Side-chain substitutions in a minibinder directed at Cas2

The target was the bacterial CRISPR-associated endoribonuclease Cas2, represented by a sequence that may cover only one domain of the protein.

Target sequence: MLIISYDIANDKIRTKFSKFLTKYGRRIQYSVYEIQNSDRLLSVIQAEIEGTFEPQFSPADTVLIVPISLADEKKIIKYGYGANDDLDFLFIE

Starting minibinder, 92 residues: SIAEEIERELRRRLGPEADVDVIEDDGQIIIFIELGNVDMEYAILGPNNIVHPPSRSKEFIEEKEEIAKAVYEVLRKVGYKVKLVGASIEAV

Predicted complex (target, then binder):
């Protein structure tokens, strides 16, 4: 998987960045998304960051992309409510 | 869907000038709202996990709280057990 973590001060830029990431993965924390580890997907994400978002960053803004191997995904340790990953919603019909 | 109902109700309450997007994927619902100078997002990651990033700024706090109230009312209408704390929404 790819873990993408960001710290973006401007509310408008941060919200648009968050919305962009929802196209490719799921939110796991306030400013952290998990995305499928694919070289193709990583290239798309990097191109959009470099072309659209980075030019708008303030000096303290950051984005981290952390690739995690399939073997290491099984070693992730979680604490708190979401640790069991039992985030089942009731289906509403 | 519940996401479609949330989006429709938010647009009705916030008016035509609000840009409301509700995304449902993989058991998550993420609510994005742009209105005037304010951008808000709320995420439902699980039955007891409503997420709104802490505000770093006091700017537009009255507008943020008005948007939060609309989101709170809609989430309660569709069946979520939540409480409103300023511009934040928390699971009960």
């Amino acid at each position: 998987m790819l873990i993408i973590s960001y710290d973006i001060a401007n509310d408008k830029i941060r919200t648009k960045f968050s919305k962009f990431l929802t196209k490719y993965g799921r939110r796991i924390q306030y400013s952290v998304y998990e995305i499928q580890n694919s070289d193709r997907l990583l290239s798309v994400i990097q191109a959009e960051i470099e072309g659209t978002f980075e030019p708008q960053f303030s000096p303290a803004d950051t984005v981290l992309i952390v690739p995690i191997s399939l073997a290491d995904e099984k070693k992730i340790i979680k604490y708190g409510y979401g640790a069991n990953d039992d985030l089942d919603f009731l289906f509403i019909e | 869907s519940i996401a479609e109902e949330i989006e429709r109700e938010l647009r009705r309450r916030l008016g035509p000038e609000a840009d409301v997007d509700v995304i449902e994927d993989d058991g998550q619902i993420i609510i994005f709202i742009e209105l005037g100078n304010v951008d808000m997002e709320y995420a439902i990651l699980g039955p007891n996990n409503i997420v709104h990033p802490p505000s770093r700024s006091k700017e537009f706090i009255e507008e943020k709280e008005e948007i939060a109230k609309a989101v709170y009312e809609v989430l309660r209408k569709v069946g979520y057990k939540v409480k409103l704390v300023g511009a934040s929404i928390e699971a009960v």

The site on Cas2 comprised a lysine-rich helical stretch from D11 to Y24, the adjoining strand and loop residues from G25 to Y33, and a patch around Y81 and D85. All structures and binding effects described here were predicted by computation, and none is an experimental observation. Each binder mutant was compared with the reference, meaning the highest-ranked design up to that point, and its mutations were carried forward only if it became the new reference.

1. The mutation N49->M replaced a binder strand residue that only grazed target Y81. Predicted affinity was essentially unchanged, and the starting design remained the reference. Methionine found no steady partner, and the contacts gained elsewhere, binder L45 with target Y81 and the backbone of binder P53 with target Y30, brought no evident benefit.

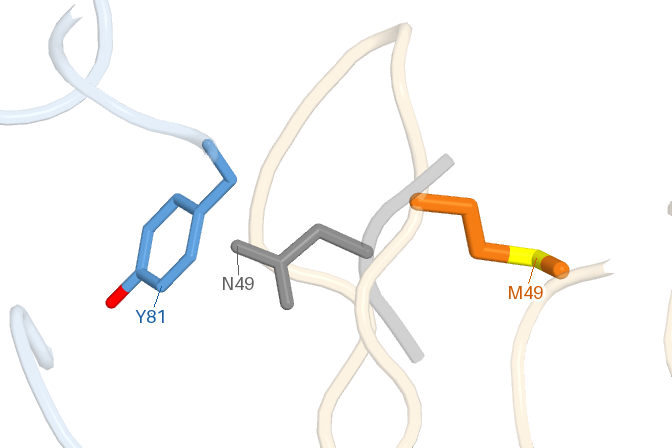
N49->M is shown with target Y81, with the old side chain in gray, the new one in orange and the target in blue. Dashes in these pictures mark polar contacts in a single prediction; only those that persist from model to model count as bonds in the text.

2. In a binder loop, D26->F replaced an aspartate that formed a salt bridge with target R26. The mutant outperformed the starting design in silico and became the reference. Phenylalanine lay against target G25 and R26, suggesting that covering this surface with a broad ring was worth more than an ion pair competing with water.

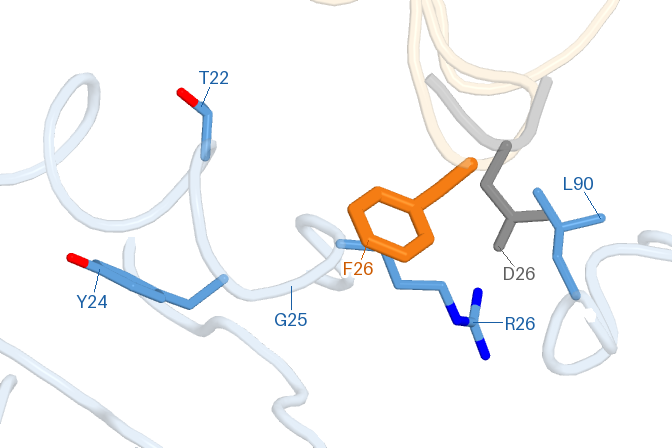
D26->F is shown with target T22, Y24, G25 and R26.

3. D25->S and H52->S were introduced together. Binder D25, on the first strand, had no steady target contact, while loop residue H52 brushed target Y30. Predicted affinity was higher, and both mutations entered the reference. The binder shifted, with S25 hydrogen-bonding to the backbone of target T22 and F26 reaching target Y24, although some contacts with the target helix were lost. Binder S52 remained marginal, making position 25 the more plausible source of the gain, but neither mutation was tested alone.

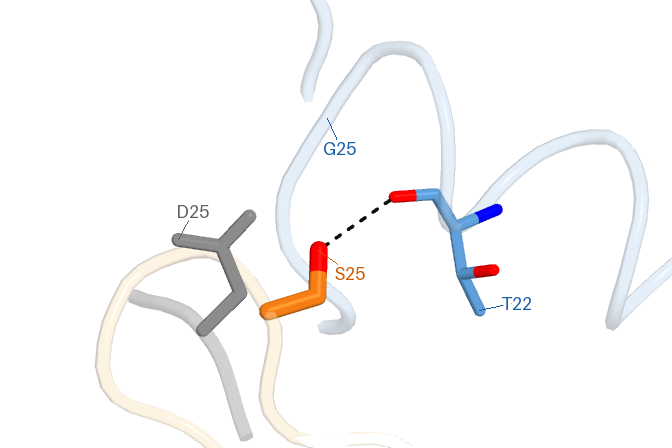
D25->S is shown with target T22 and G25.

4. D21->N altered a strand residue salt-bridged to target K19, and F26->L removed the ring lying against target Y24, G25 and R26. The pair was computed to be unfavorable. In a shifted pose, asparagine scarcely reached K19, leucine lacked the Y24 contact, and binder S25 lost its hydrogen bond. Either the missing charge or the smaller side chain could have been responsible, and a new salt bridge from binder E34 to target K19 did not make up the loss.

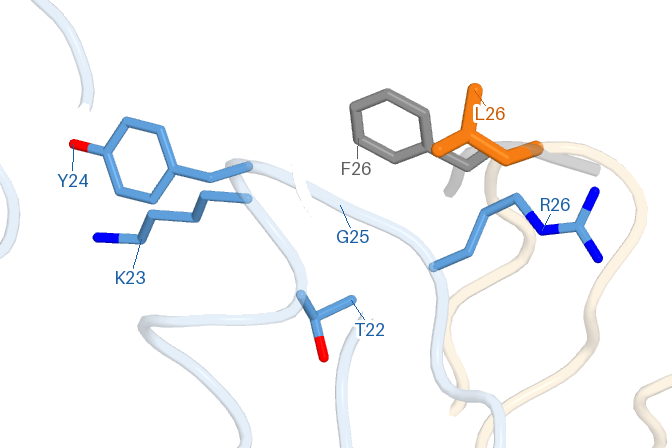
F26->L is shown with target residues T22 through R26.

5. On the binder's third strand, L45->F enlarged a side chain resting against target R27 and I28. This mutant underperformed the reference in silico. Phenylalanine touched the same residues but the binder moved, possibly to accommodate a ring that fitted less well than leucine.

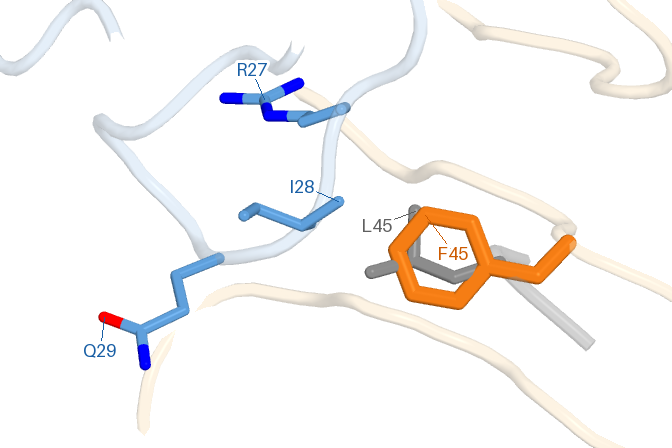
L45->F is shown with target R27, I28 and Q29.

6. The next mutant combined I30->L, at a second-strand position touching target T22 and R27, with L45->F, at the contact with target R27 and I28. Its predicted affinity was lower. Both positions kept their partners as the pose shifted. Since L45->F had been unfavorable alone, it may account for the result, leaving the effect of I30->L unresolved.

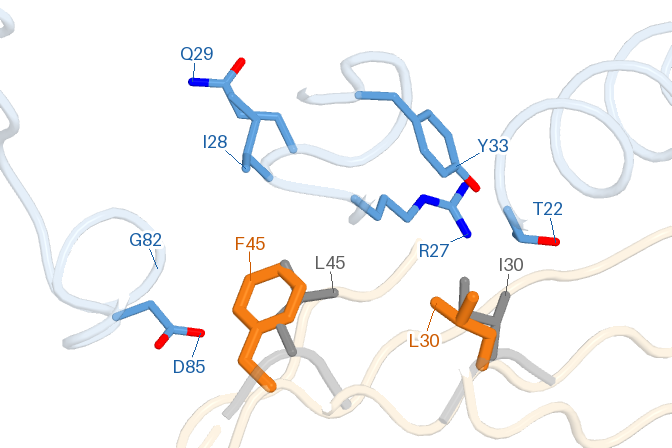
L45->F and I30->L are shown with target residues including T22, R27, I28 and Y33.

7. E90->I changed a residue of the binder's sixth strand that had no persistent contact with Cas2. The mutation was computed to be about neutral and was not retained. Isoleucine reached target Y81, but this added nonpolar contact apparently contributed little.

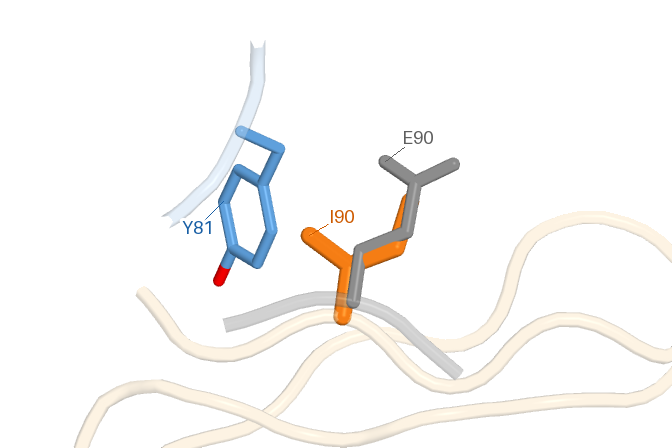
E90->I is shown with target Y81.

8. F32->Y added a hydroxyl to the second-strand ring that lay across T15, S18 and K19 of the target helix. Predicted affinity stayed about the same, so the reference kept phenylalanine. Tyrosine preserved those contacts and hydrogen-bonded to target S18, a bond that may only have repaid the cost of removing water from the hydroxyl.

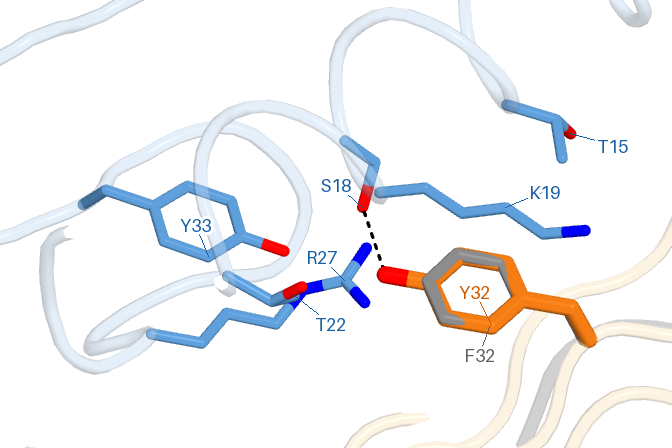
F32->Y is shown with target residues including T15, S18, K19 and T22.

9. Q28->Y replaced a second-strand glutamine that lay along target R26 and R27 and hydrogen-bonded to the R27 backbone. The mutation was computed to be strongly unfavorable. The binder could not be placed reliably, so no new contacts could be assigned. A bulky, rigid phenol was probably unable to reproduce the fit of the glutamine amide against the target backbone.

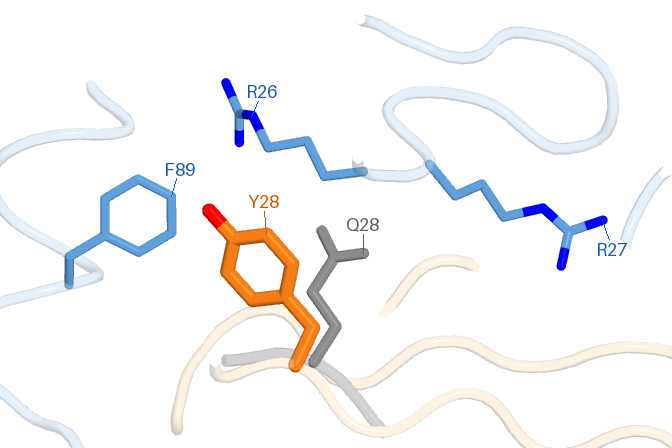
Q28->Y is shown with target R26, R27 and F89.

10. Two third-strand mutations were combined: D39->E lengthened the acid touching target D11 and K12, and L45->Y replaced the leucine against target R27 and I28. Together they were expected to hurt binding. Glutamate added a hydrogen bond to target T15, but tyrosine lost I28, and the altered pose brought binder R56 near the like-charged target R14. A poorly accommodated ring would agree with the L45->F result, although the two mutations could not be separated.

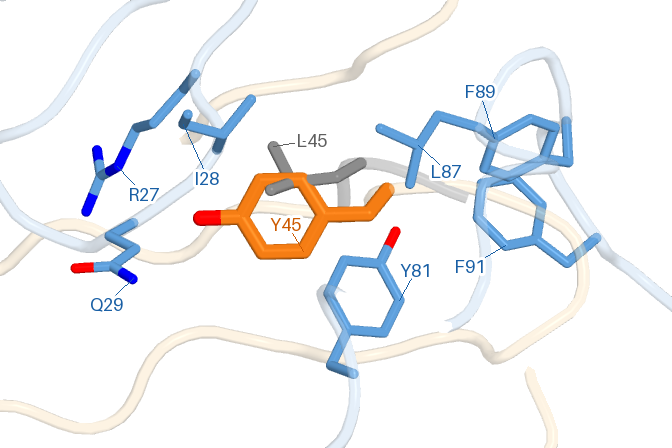
L45->Y is shown with target residues including R27, I28, Q29 and Y81.

11. F32->E put a carboxylate in place of the ring covering target T15, S18 and K19. Predicted affinity was far lower, and no dependable model of the complex emerged. Any attraction to target K19 was presumably outweighed by the lost nonpolar surface and the cost of burying a charge.

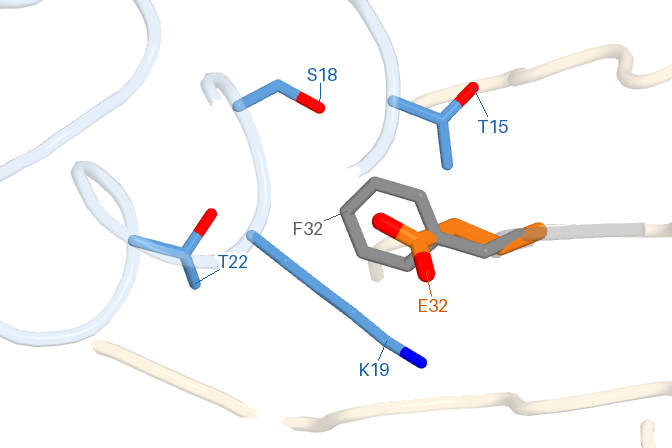
F32->E is shown with target T15, S18, K19 and T22.

12. F26->E returned an acid to the loop position where phenylalanine contacted target Y24, G25 and R26. The mutant underperformed in silico. Glutamate touched only R26, and the displaced binder lost the hydrogen bond from its S25 to target T22. As with the earlier comparison against aspartate, this patch appeared to favor broad contact over charge complementarity.

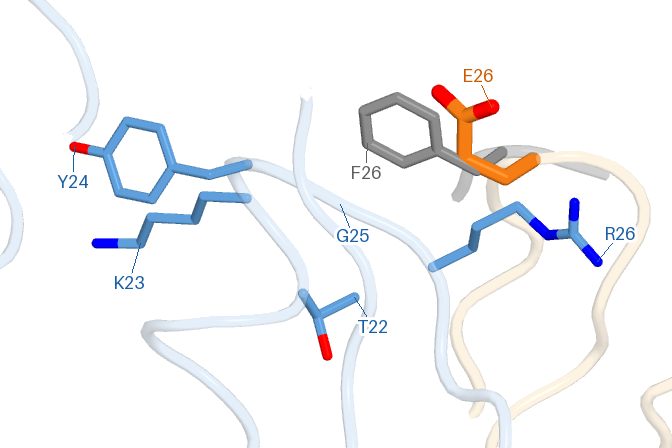
F26->E is shown with target residues T22 through R26.

13. D39->K reversed the charge of the binder residue lying against target D11 and K12. This was expected to hurt binding severely. Lysine kept both contacts, but the salt bridge between binder E34 and target K12 disappeared. The added positive charge probably repelled K12 and disrupted the acidic surroundings that the binder had offered it.

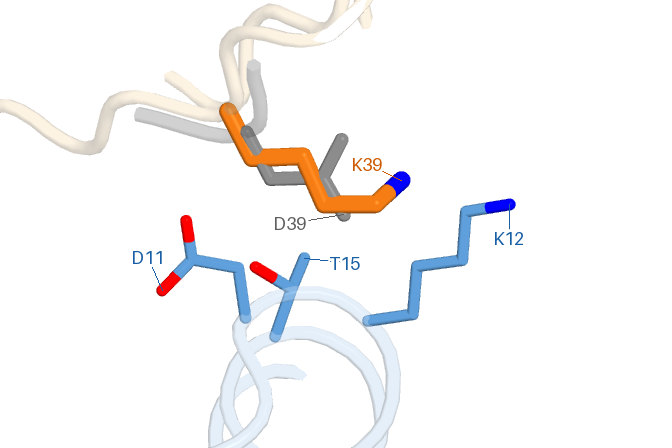
D39->K is shown with target D11, K12 and T15.

14. F32->A reduced the side chain spanning target T15, S18 and K19 to a methyl group. In silico, the mutant underperformed by a wide margin. Alanine made only glancing contact with T15 and K19, the pose changed, and binder I30 parted from target T22. Because no charge was introduced, the result pointed to a need for the ring's bulk against the helix.

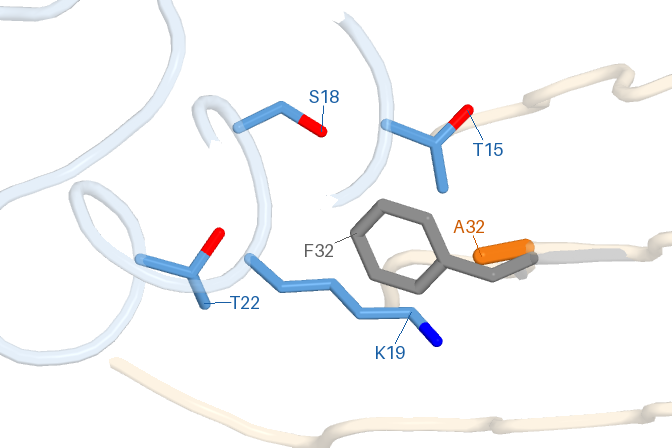
F32->A is shown with target T15, S18, K19 and T22.

15. L45->K placed a flexible, charged side chain where leucine met target R27 and I28. Predicted affinity was lower. In a shifted pose, lysine hydrogen-bonded to the backbones of target I28 and G82 but lost R27, while binder F32 and E41 lost contacts with target T15. The new bonds apparently did not offset this disruption, to which repulsion from R27 may have contributed.

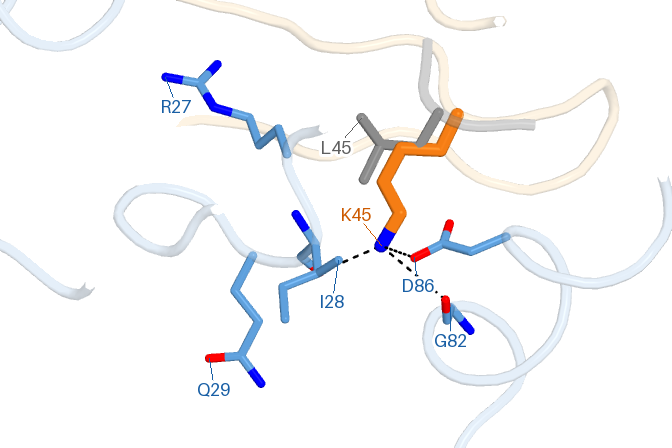
L45->K is shown with target residues including R27, I28 and G82.

16. I30->N exchanged the nonpolar side chain touching target T22 and R27 for a small amide. The mutation was computed to be favorable and was carried into the reference. Asparagine kept the T22 contact and hydrogen-bonded to R27, while binder F26, F32 and E41 gained packing against target K23, T22 and T15, respectively. The amide probably offered arginine a better partner while letting the neighboring side chains settle closer.

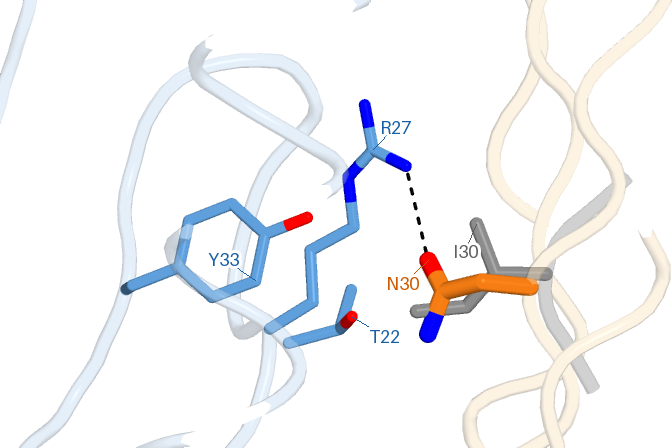
I30->N is shown with target T22, R27 and Y33.

17. A43->T enlarged a third-strand residue that scarcely reached target R27, and L45->F replaced the leucine against target R27 and I28. Predicted affinity was much lower than that of the new reference. Phenylalanine kept leucine's partners, and threonine lay against R27 and hydrogen-bonded to it, but binder N30 lost its own bond to that arginine. Competition for R27 may have compounded the cost of L45->F, although A43->T was never examined alone.

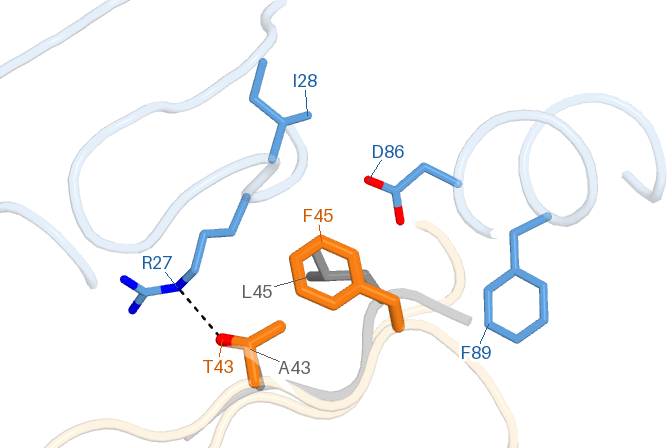
L45->F and A43->T are shown with target R27, I28, D86 and F89.

18. F32->T replaced the ring that now touched target T15, S18, K19 and T22, and was paired with E90->I, at a position lacking steady contacts. The combination was computed to be unfavorable. Threonine retained only T15 and K19, binder E41 lost its hold on target T15, and isoleucine found no lasting partner. As E90->I had been neutral in an earlier reference, reduced coverage of the helix was the likelier cause.

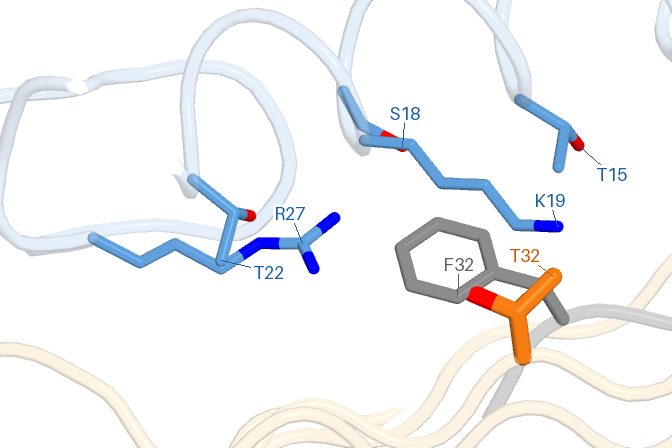
F32->T is shown with target T15, S18, K19, T22 and R27.

The best design overall was mutant 16, which carried D25->S, D26->F, I30->N and H52->S. It far outperformed the starting design in silico, and its interface was modelled with confidence.

Final sequence: SIAEEIERELRRRLGPEADVDVIESFGQINIFIELGNVDMEYAILGPNNIVSPPSRSKEFIEEKEEIAKAVYEVLRKVGYKVKLVGASIEAV

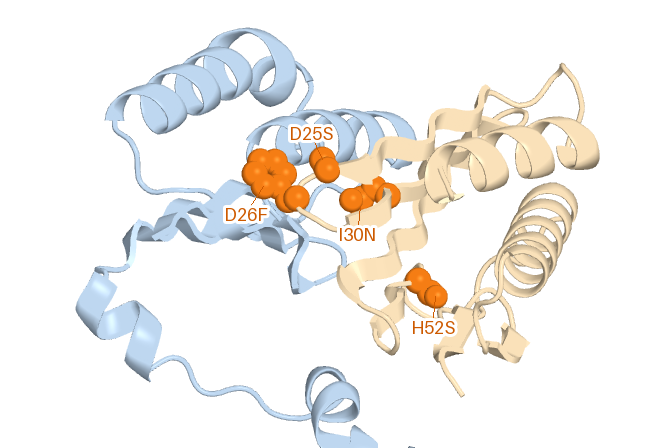
The whole final complex is shown with the target in pale blue, the binder in pale orange and the side chains that differ from the start as orange spheres.

Taken together, the predictions favored a binder with two aromatic contacts. At binder position 32, phenylalanine or tyrosine covered the target helix around T15, S18 and K19, and at position 26, phenylalanine lay across target K23 through R26. Around target R27, the preferred binder residues were glutamine at 28 to bond with the backbone, asparagine at 30 to bond with the side chain, and leucine at 45 for compact nonpolar contact. Serine at 25 added a bond to the backbone of target T22, although its benefit was seen only alongside H52->S.

Acidic binder residues complemented the site's positive charges: D21, E34 and E41 paired with target K19, K12 and R27, respectively, and D39 lay beside target K12. Of these, only D39 was varied alone, and the contacts of binder V51, P53 and P54 with target Y30 were not probed. The predictions argued against a positive charge at binder position 39, an acid at 26 or 32, a small side chain at 32, tyrosine at 28, and an aromatic residue or lysine at 45. An extra hydrogen bond did not by itself raise predicted affinity, so a new contact is best judged together with those it displaces.